# Fitting a nanobody to a DUF2147 protein

The target is a DUF2147 domain-containing protein from Hyphomicrobiales: MRVASATLVAVGILSSGGAWASPEKMTGTWSRGDGLAAVRINKCGAAICAVNTWVKDPSNGEKVGDRLVMNVSPKEDGKLSGTAFDPQRNLTYRIDISVADQSMKTRGCVLGGLLCKSVGWTKQ

The starting binder is a 116-residue nanobody: QLQLVESGGGLVQAGGSMRLSCAASGSISGKIMGWHRQAPGKQRELVAAIHNGRAGYDDSVKGRFTISRDNTKNTVYLQMNSLKVEDTAVYYCARINAEGFGVDYWGQGTQVTVSS

In silico complex, binder last:
């Protein structure tokens, strides 16, 4: 009985000018907007991986070292879209990501889009 | 505090059908309601959910299972058709938290066993 609390989910970005989201802007260490976790995001082969570097309360099933594997590509609306795989739970989510220099918003969806969650991230 | 009570489980042959019911002790109108299942040796997994008449399904059951609700009876149903042995599990009714896919209230569960 676990809630997928390690989900990368977004807060809105403020874009100006012709700057478009690119996967390289995701690289770095990010604090989750709920204050309960931080992740390091790097390329991992052809994918992008987020790895928990800090978790406030590991008794809830989220642990340092938990990994999320993302396969995303740029879209015309300036967002990154694709899938996120959570190997700890053997679950695949549809994910949309808006990333700027210091902020990122992720939106993950399951059950064909019936249930979605958005999470904000701030770069450390 | 909301109580959820499942019924309708049992033994069924592969290829058969079964309907689960979940009676709620209070109003479920406007709430996200769903069914999870837990097979032997596996973690509990979300199978289907319904919100305001829109239903969603895990890929493993899409096209075979149908979730529905009757708000006047405070009851949620899961119609399971074309059952497979791998559908064997304890099925739990749940009220799902809209914010984080967590569960606010669980039922006690009802066993479904699909025999070949």
């Amino acid at each position: 009985m676990r809630v997928a609390s390690a989900t990368l989910v977004a807060v809105g970005i403020l874009s100006s000018g012709g700057a478009w989201a690119s996967p390289e802007k995701m690289t770095g260490t990010w604090s989750r907007g709920d204050g309960l976790a931080a992740v390091r995001i790097n390329k991992c082969g052809a994918a992008i991986c987020a790895v928990n570097t800090w978790v406030k309360d590991p008794s809830n099933g989220e642990k340092v070292g938990d990994r999320l594997v993302m396969n995303v590509s740029p879209k015309e609306d300036g967002k990154l879209s694709g899938t996120a795989f959570d190997p700890q739970r053997n679950l695949t989510y549809r994910i949309d990501i808006s990333v700027a220099d210091q902020s990122m918003k992720t939106r993950g969806c399951v059950l064909g889009g019936l249930l979605c969650k958005s999470v904000g991230w701030t770069k450390q | 505090q909301l109580q959820l009570v499942e019924s309708g489980g049992g033994l069924v042959q592969a290829g058969g059908s079964m309907r689960l019911s979940c009676a709620a002790s209070g109003s479920i109108s406007g709430k996200i309601m769903g069914w999870h299942r837990q097979a032997p040796g596996k973690q509990r997994e979300l199978v289907a959910a319904i919100h305001n008449g829109r239903a969603g399904y895990d890929d493993s059951v899409k096209g075979r299972f149908t979730i529905s609700r009757d708000n006047t009876k405070n009851t949620v149903y899961l119609q399971m058709n074309s059952l497979k042995v791998e559908d064997t599990a304890v099925y739990y009714c749940a009220r799902i938290n809209a914010e984080g896919f967590g569960v606010d209230y669980w039922g006690q569960g009802t066993q479904v066993t699909v025999s070949s």

The site combines strands and loops. The target's Val110, Leu111, Leu114, Leu115 and Cys116 form a hydrophobic stretch that ends at a positively charged Lys117, and a second segment supplies Arg89, Asn90, Leu91 and Tyr93. At the start, the binder's Ile32 (CDR1) rests on target Leu115, its Leu46 (framework) on Leu111, and its Phe101 (CDR3) across Leu115, Cys116 and Lys117. Numbering is sequential along each chain and follows no antibody scheme.

Every structure and outcome here is a computed prediction, with no laboratory measurement behind it. Each trial mutates the running best and is compared with it.

## The CDRs and the hydrophobic stretch

Q: Trial 1 makes Tyr57Ala + Glu99Ser + Phe101Gly. What do smaller side chains in CDR2 and CDR3 do?

A: The predicted effect is negative. The binder gives up the Phe101 ring lying on target Leu115, Cys116 and Lys117, plus light contacts from Tyr57 to target Leu111 and Glu99 to target Lys117. The variant has no reliable placement, plausibly because it offers less surface to bury.

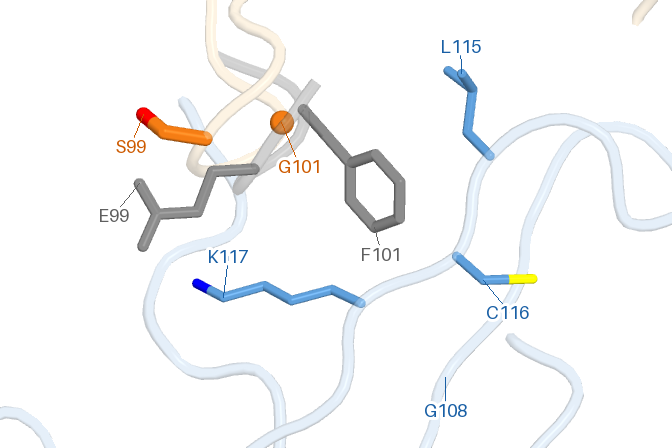
Phe101Gly and Glu99Ser are overlaid on the earlier pose near target Leu115, Cys116 and Lys117, with old side chains gray, new ones orange and target residues blue. The close-ups each come from a single predicted structure, whose polar contacts are dashed; only those that persist from model to model count as bonds in the text.

Q: How does Glu99Ile + Gly102Ala, within CDR3, fare in trial 2?

A: It ranks worse, and its pose is uncertain. Binder Glu99 grazes target Lys117, while Gly102 has no stable partner. Losing a negative charge near the lysine could matter, as could restricting the loop's backbone.

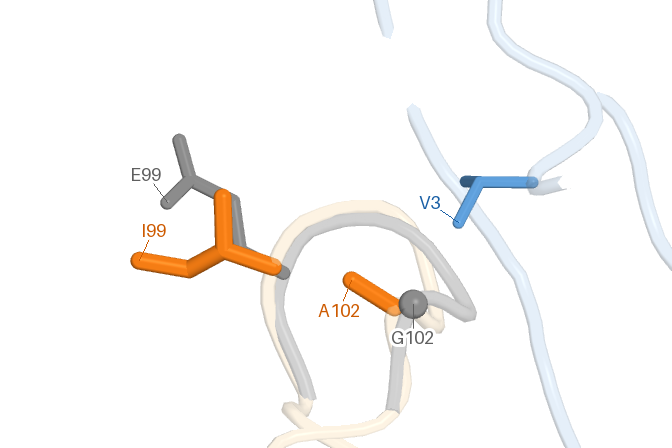
Glu99Ile and Gly102Ala are overlaid on the earlier pose, with target Val3.

Q: What about Ala49Phe + Gly56Met in CDR2, in trial 3?

A: This ranks worse too. Both small residues lie at the edge of target Leu111 and Leu114, and the enlarged binder cannot be placed with confidence. Hydrophobic groups generally suit leucines, but there may be no room for these.

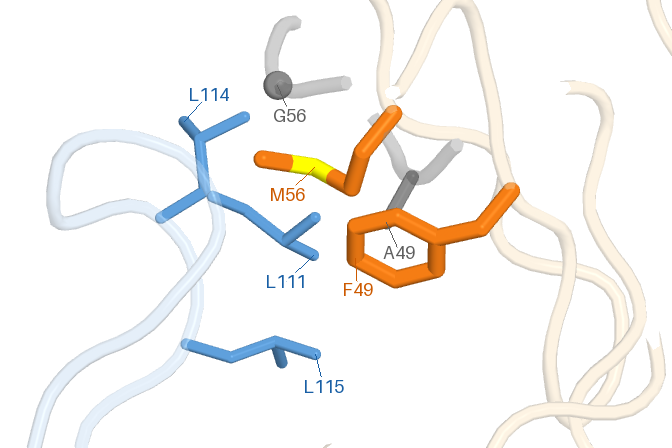
Ala49Phe and Gly56Met appear with target Leu111, Leu114 and Leu115.

Q: Trial 4 pairs Ile32Leu + Tyr57Ile, in CDR1 and CDR2. What follows?

A: The predicted effect is negative, so the start remains the running best. Binder Ile32 sits against target Leu115 and Tyr57 brushes target Leu111, whereas the variant has no clear pose. Both replacements are hydrophobic, which suggests that shape matters at one or both positions.

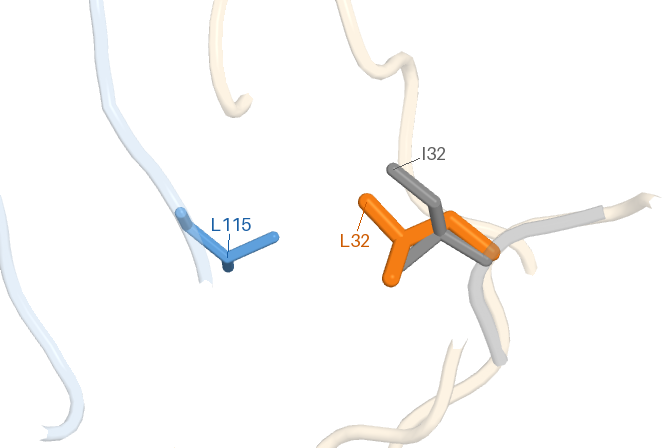
Ile32Leu is overlaid on the earlier pose beside target Leu115.

Q: What does Tyr57Phe alone do in trial 5?

A: It ranks better and becomes the running best. Without its hydroxyl, the ring keeps a light contact with target Leu111 and also skims Gly112. A less polar ring may suit that loop, though such faint contacts hardly explain the gain.

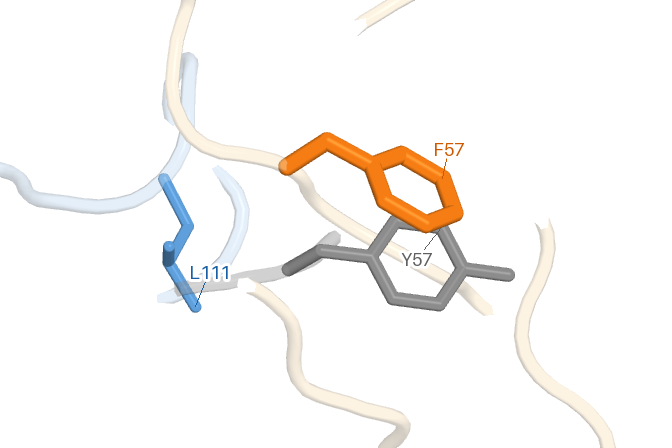
Tyr57Phe is shown beside target Leu111.

## CDR3, CDR2 and the site's charged residues

Q: Trial 6 makes Phe57Tyr + Gly102Asp. How does it compare?

A: It ranks about the same and is not kept. The restored tyrosine makes the same light contacts as phenylalanine, while Asp102 forms a salt bridge with target Arg89 where glycine had no steady partner. Since this variant is simply the start plus Gly102Asp, the bridge plausibly offsets the return to tyrosine.

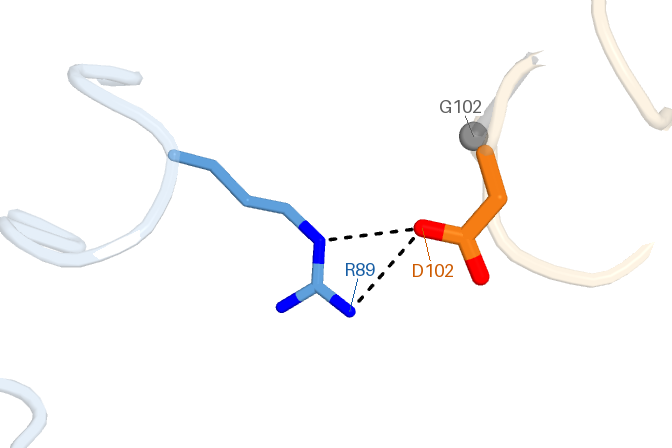
Gly102Asp is shown with target Arg89, the old binder overlaid on the new pose.

Q: What comes of Arg54Gln + Glu99Asp + Gly100Arg in trial 7?

A: The predicted effect is strongly negative, with no dependable pose. In the running best, Arg54 leans on target Leu114, Gly100 grazes target Leu8, and Glu99 makes a salt bridge and a backbone hydrogen bond with target Lys117. Aspartate may be too short for that bridge, and an added arginine may be unwelcome at a positively charged site.

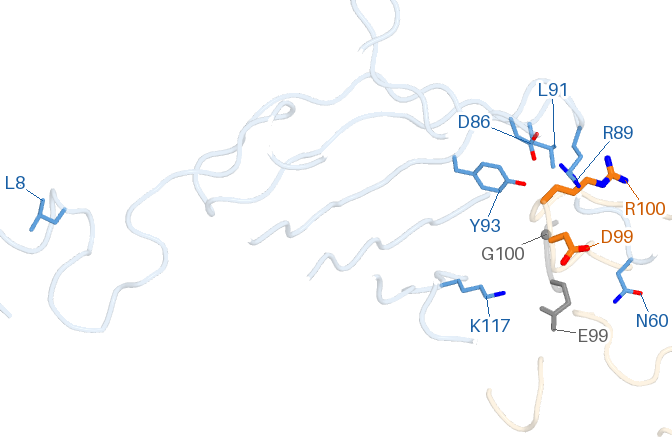
Gly100Arg and Glu99Asp appear with target residues including Leu8, Arg89, Tyr93 and Lys117.

Q: And Ala55Val + Gly56Val + Asn97Asp, in trial 8?

A: The design ranks far worse and loses its defined position. Binder Ala55 and Gly56 both skim target Leu114, with Gly56 also reaching Leu111, while Asn97 has no lasting contact. Branched valines might crowd CDR2, but the new CDR3 charge could contribute too.

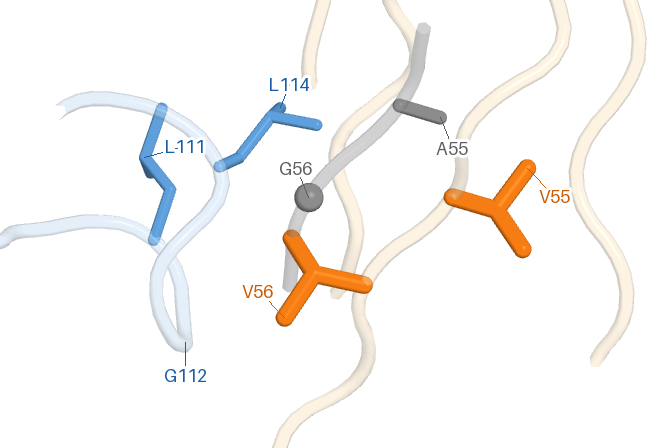
Gly56Val and Ala55Val are shown with target Leu111, Gly112 and Leu114.

Q: Where does Arg54Gln + Glu99Ser + Phe101Gly land in trial 9?

A: Far below the running best. The mutations replace the arginine on target Leu114, the acid paired with Lys117, and the ring against Leu8, Tyr93, Leu115 and Cys116. No convincing pose remains, and the blame cannot be divided among them.

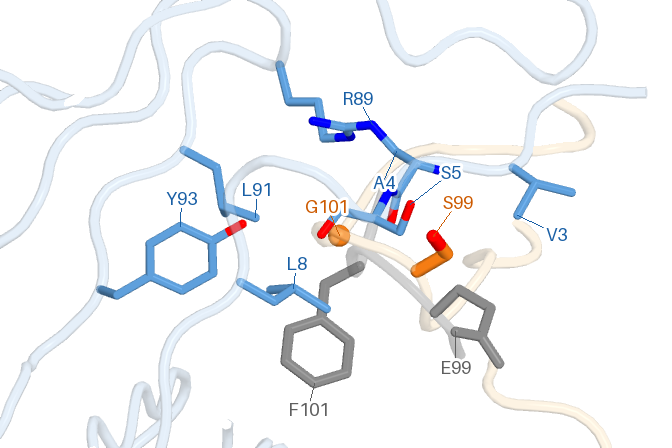
Phe101Gly and Glu99Ser are overlaid on the earlier pose, with target residues including Leu8, Arg89, Leu91 and Tyr93.

Q: Trial 10 makes only Asn97Trp, in CDR3. What happens?

A: It ranks far worse, with an unresolved pose. Binder Asn97 has no consistent target partner, so lost contacts do not explain this. The large indole may disturb the loop's shape.

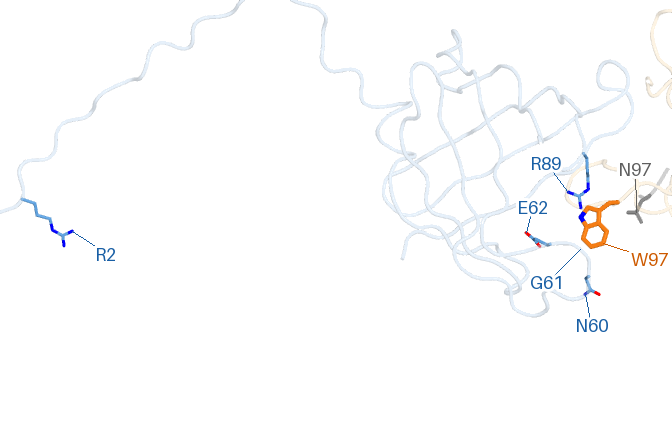
Asn97Trp appears with target Arg2, Asn60, Gly61, Glu62 and Arg89.

Q: How does Arg54Gln + Phe101Gly + Asp104Tyr do in trial 11?

A: The predicted effect is large and negative, and placement is again uncertain. Binder Asp104 only grazes target Arg2, so losing the more substantial packing of Arg54 and Phe101 seems the likelier cause, although nothing here isolates it.

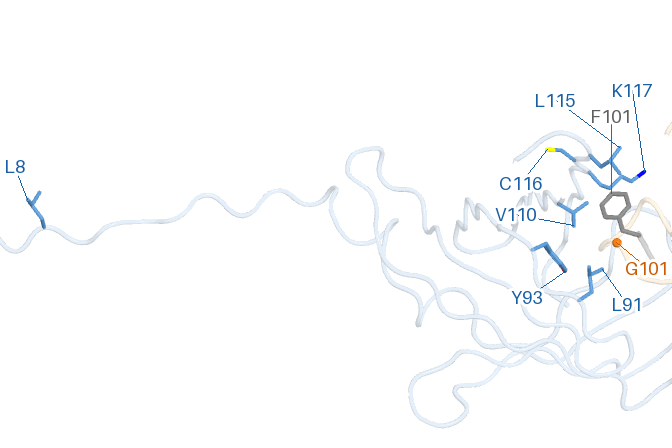
Phe101Gly is shown among target residues including Tyr93, Val110, Leu115 and Cys116.

## Around target Leu114 and Leu115

Q: What does Ile50Glu, in CDR2, change in trial 12?

A: The predicted effect is neutral, and the running best stays. Either residue makes only glancing contact with target Leu114. Tolerance of such different chemistry suggests that this side chain contributes little to the interface.

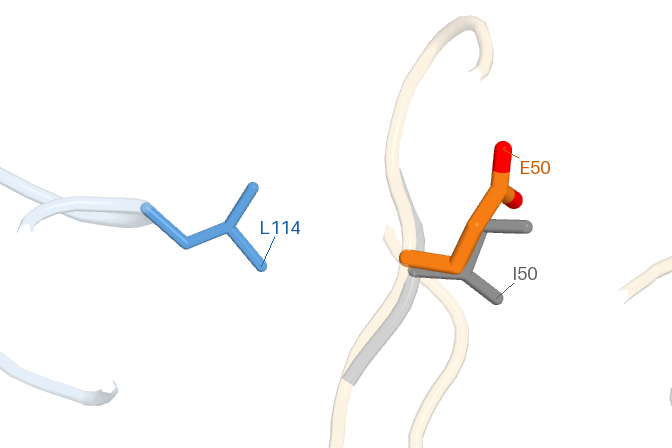
Ile50Glu is shown with target Leu114.

Q: Trial 13 makes His51Lys + Ala55Gly in the same loop. What is the result?

A: The predicted effect is positive, and both mutations carry forward. Where histidine had no steady contact, Lys51 lies against target Leu114 and Leu115, probably using the hydrocarbon part of its long side chain. Gly55 brushes target Leu114 as alanine did, but its backbone freedom may share the credit.

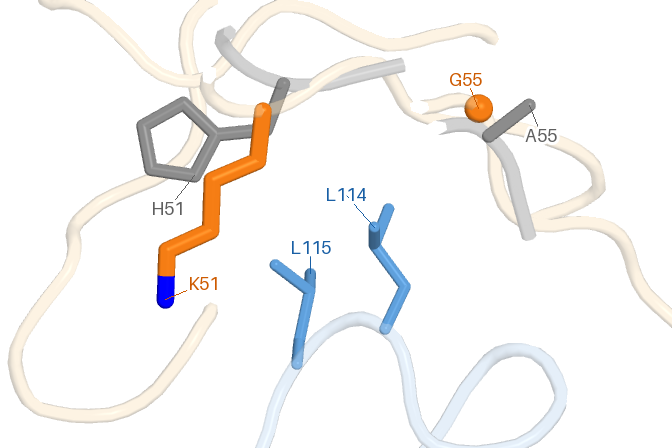
His51Lys and Ala55Gly appear with target Leu114 and Leu115.

Q: How does Phe57Tyr + Ile96Leu + Gly102Asp fare in trial 14?

A: It ranks better and becomes the running best. Binder position 102 goes from a faint contact with target Arg89 to a salt bridge. Tyr57 still skims target Leu111 and Gly112, and Leu96 in CDR3 stays at the edge of target Leu115.

Elsewhere, binder Glu99 gains packing against target Lys117 and Phe101 against target Tyr93, while Lys51 loses its packing with target Leu115. The charge pair is an appealing explanation, but trial 6 formed it without a net gain, so Leu96 or the altered CDR2 may also matter.

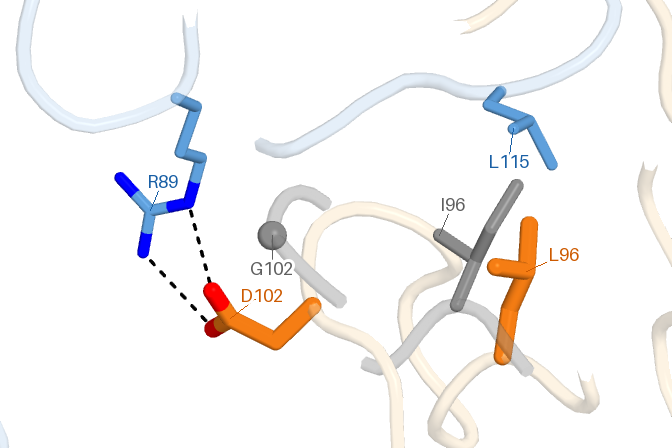
Gly102Asp and Ile96Leu are shown with target Arg89 and Leu115.

Q: What about Lys51Leu + Gly56Ile in trial 15?

A: This ranks far worse and yields no trustworthy pose. Binder Lys51 had rested on target Leu114, with Gly56 lightly meeting target Leu111 and Leu114. Methionine, valine and isoleucine at position 56 all appear in poorer designs, suggesting a need for glycine, although each comes with other mutations.

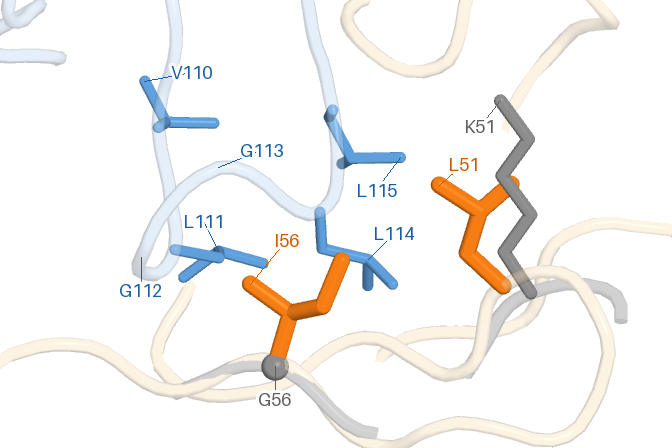
Gly56Ile and Lys51Leu are overlaid on the earlier pose beside target Val110 through Leu115.

## The hydrophobic centre and its surroundings

Q: Trial 16 makes Phe101Val alone. How does it rank?

A: Far worse. Binder Phe101 nestles among target Tyr93, Val110, Leu115, Cys116 and Lys117 and makes a backbone hydrogen bond to Arg89, whereas valine just reaches Lys117. The binder also loses Arg44's backbone hydrogen bond to target Asn90, Leu46's packing with target Leu91 and Glu99's with target Lys117. The broad ring appears to seat the wider interface in a way that a small hydrophobic group cannot.

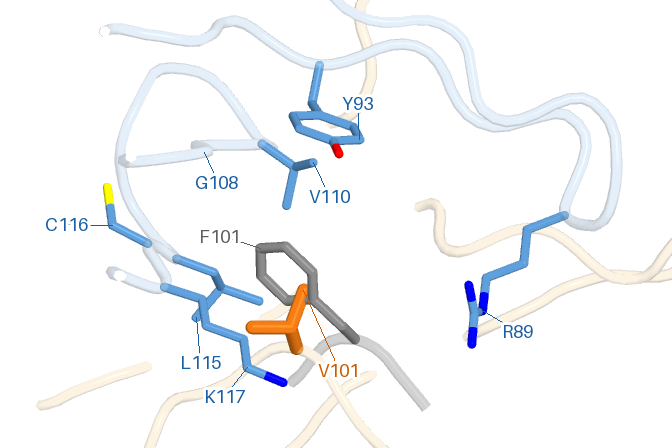
Phe101Val appears with target residues including Arg89, Tyr93, Val110, Leu115 and Lys117.

Q: What does Ala49Val + Asp58Lys + Leu96Ile, across CDR2 and CDR3, do in trial 17?

A: The predicted effect is strongly negative. Locally, light contacts become firmer: Val49 presses on target Leu111 and Leu114, and Ile96 on target Leu115. Lys58 grazes target Asn90 as well as the Leu111 that aspartate reached. However, the binder's framework residues Gln43 and Arg44 lose their hold on target Asn90, and Leu46 its packing with target Leu91. Closer packing in one place may shift the binder away from another.

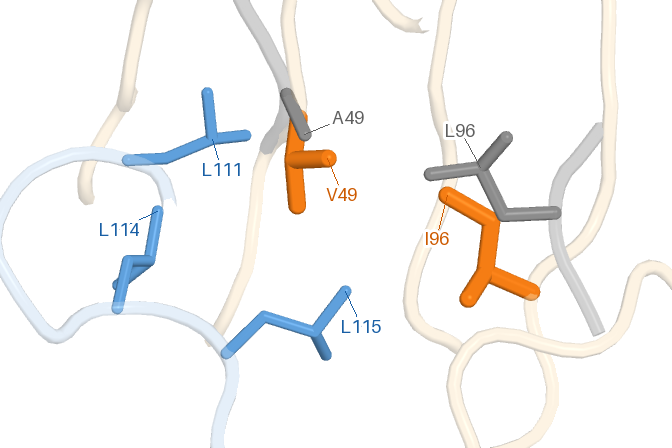
Ala49Val and Leu96Ile are shown with target Leu111, Leu114 and Leu115.

## The whole interface

The overall best comes from trial 14. It carries His51Lys + Ala55Gly + Ile96Leu + Gly102Asp, with position 57 back at tyrosine. It ranks far better than the start, and its predicted interface is moderately confident.

Its sequence is: QLQLVESGGGLVQAGGSMRLSCAASGSISGKIMGWHRQAPGKQRELVAAIKNGRGGYDDSVKGRFTISRDNTKNTVYLQMNSLKVEDTAVYYCARLNAEGFDVDYWGQGTQVTVSS

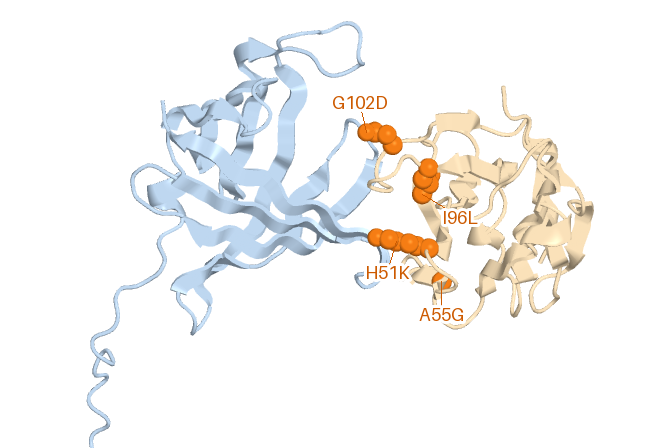
The final complex shows the target in pale blue and the binder in pale orange, with side chains that differ from the start as orange spheres.

For this target, the predictions favor a large aromatic at binder position 101, where phenylalanine spans target Tyr93, Val110 and Leu115 through Lys117. They favor acids on either side of it, with Glu99 facing target Lys117 and Asp102 facing target Arg89. Binder Ile32 and Lys51 supply aliphatic surface for target Leu115 and Leu114. The framework takes part too, through polar Gln43 and Arg44 at target Asn90 and hydrophobic Leu46 at target Leu91 and Leu111.

Designs rank best with small residues at binder positions 49, 55 and 56 and an aromatic ring at 57, though that evidence comes mostly from combined mutations. The predictions argue most clearly against shrinking Phe101 or placing tryptophan at 97. More tentatively, they disfavor replacing Glu99 and adding bulk against the target's leucines at the expense of the framework contacts.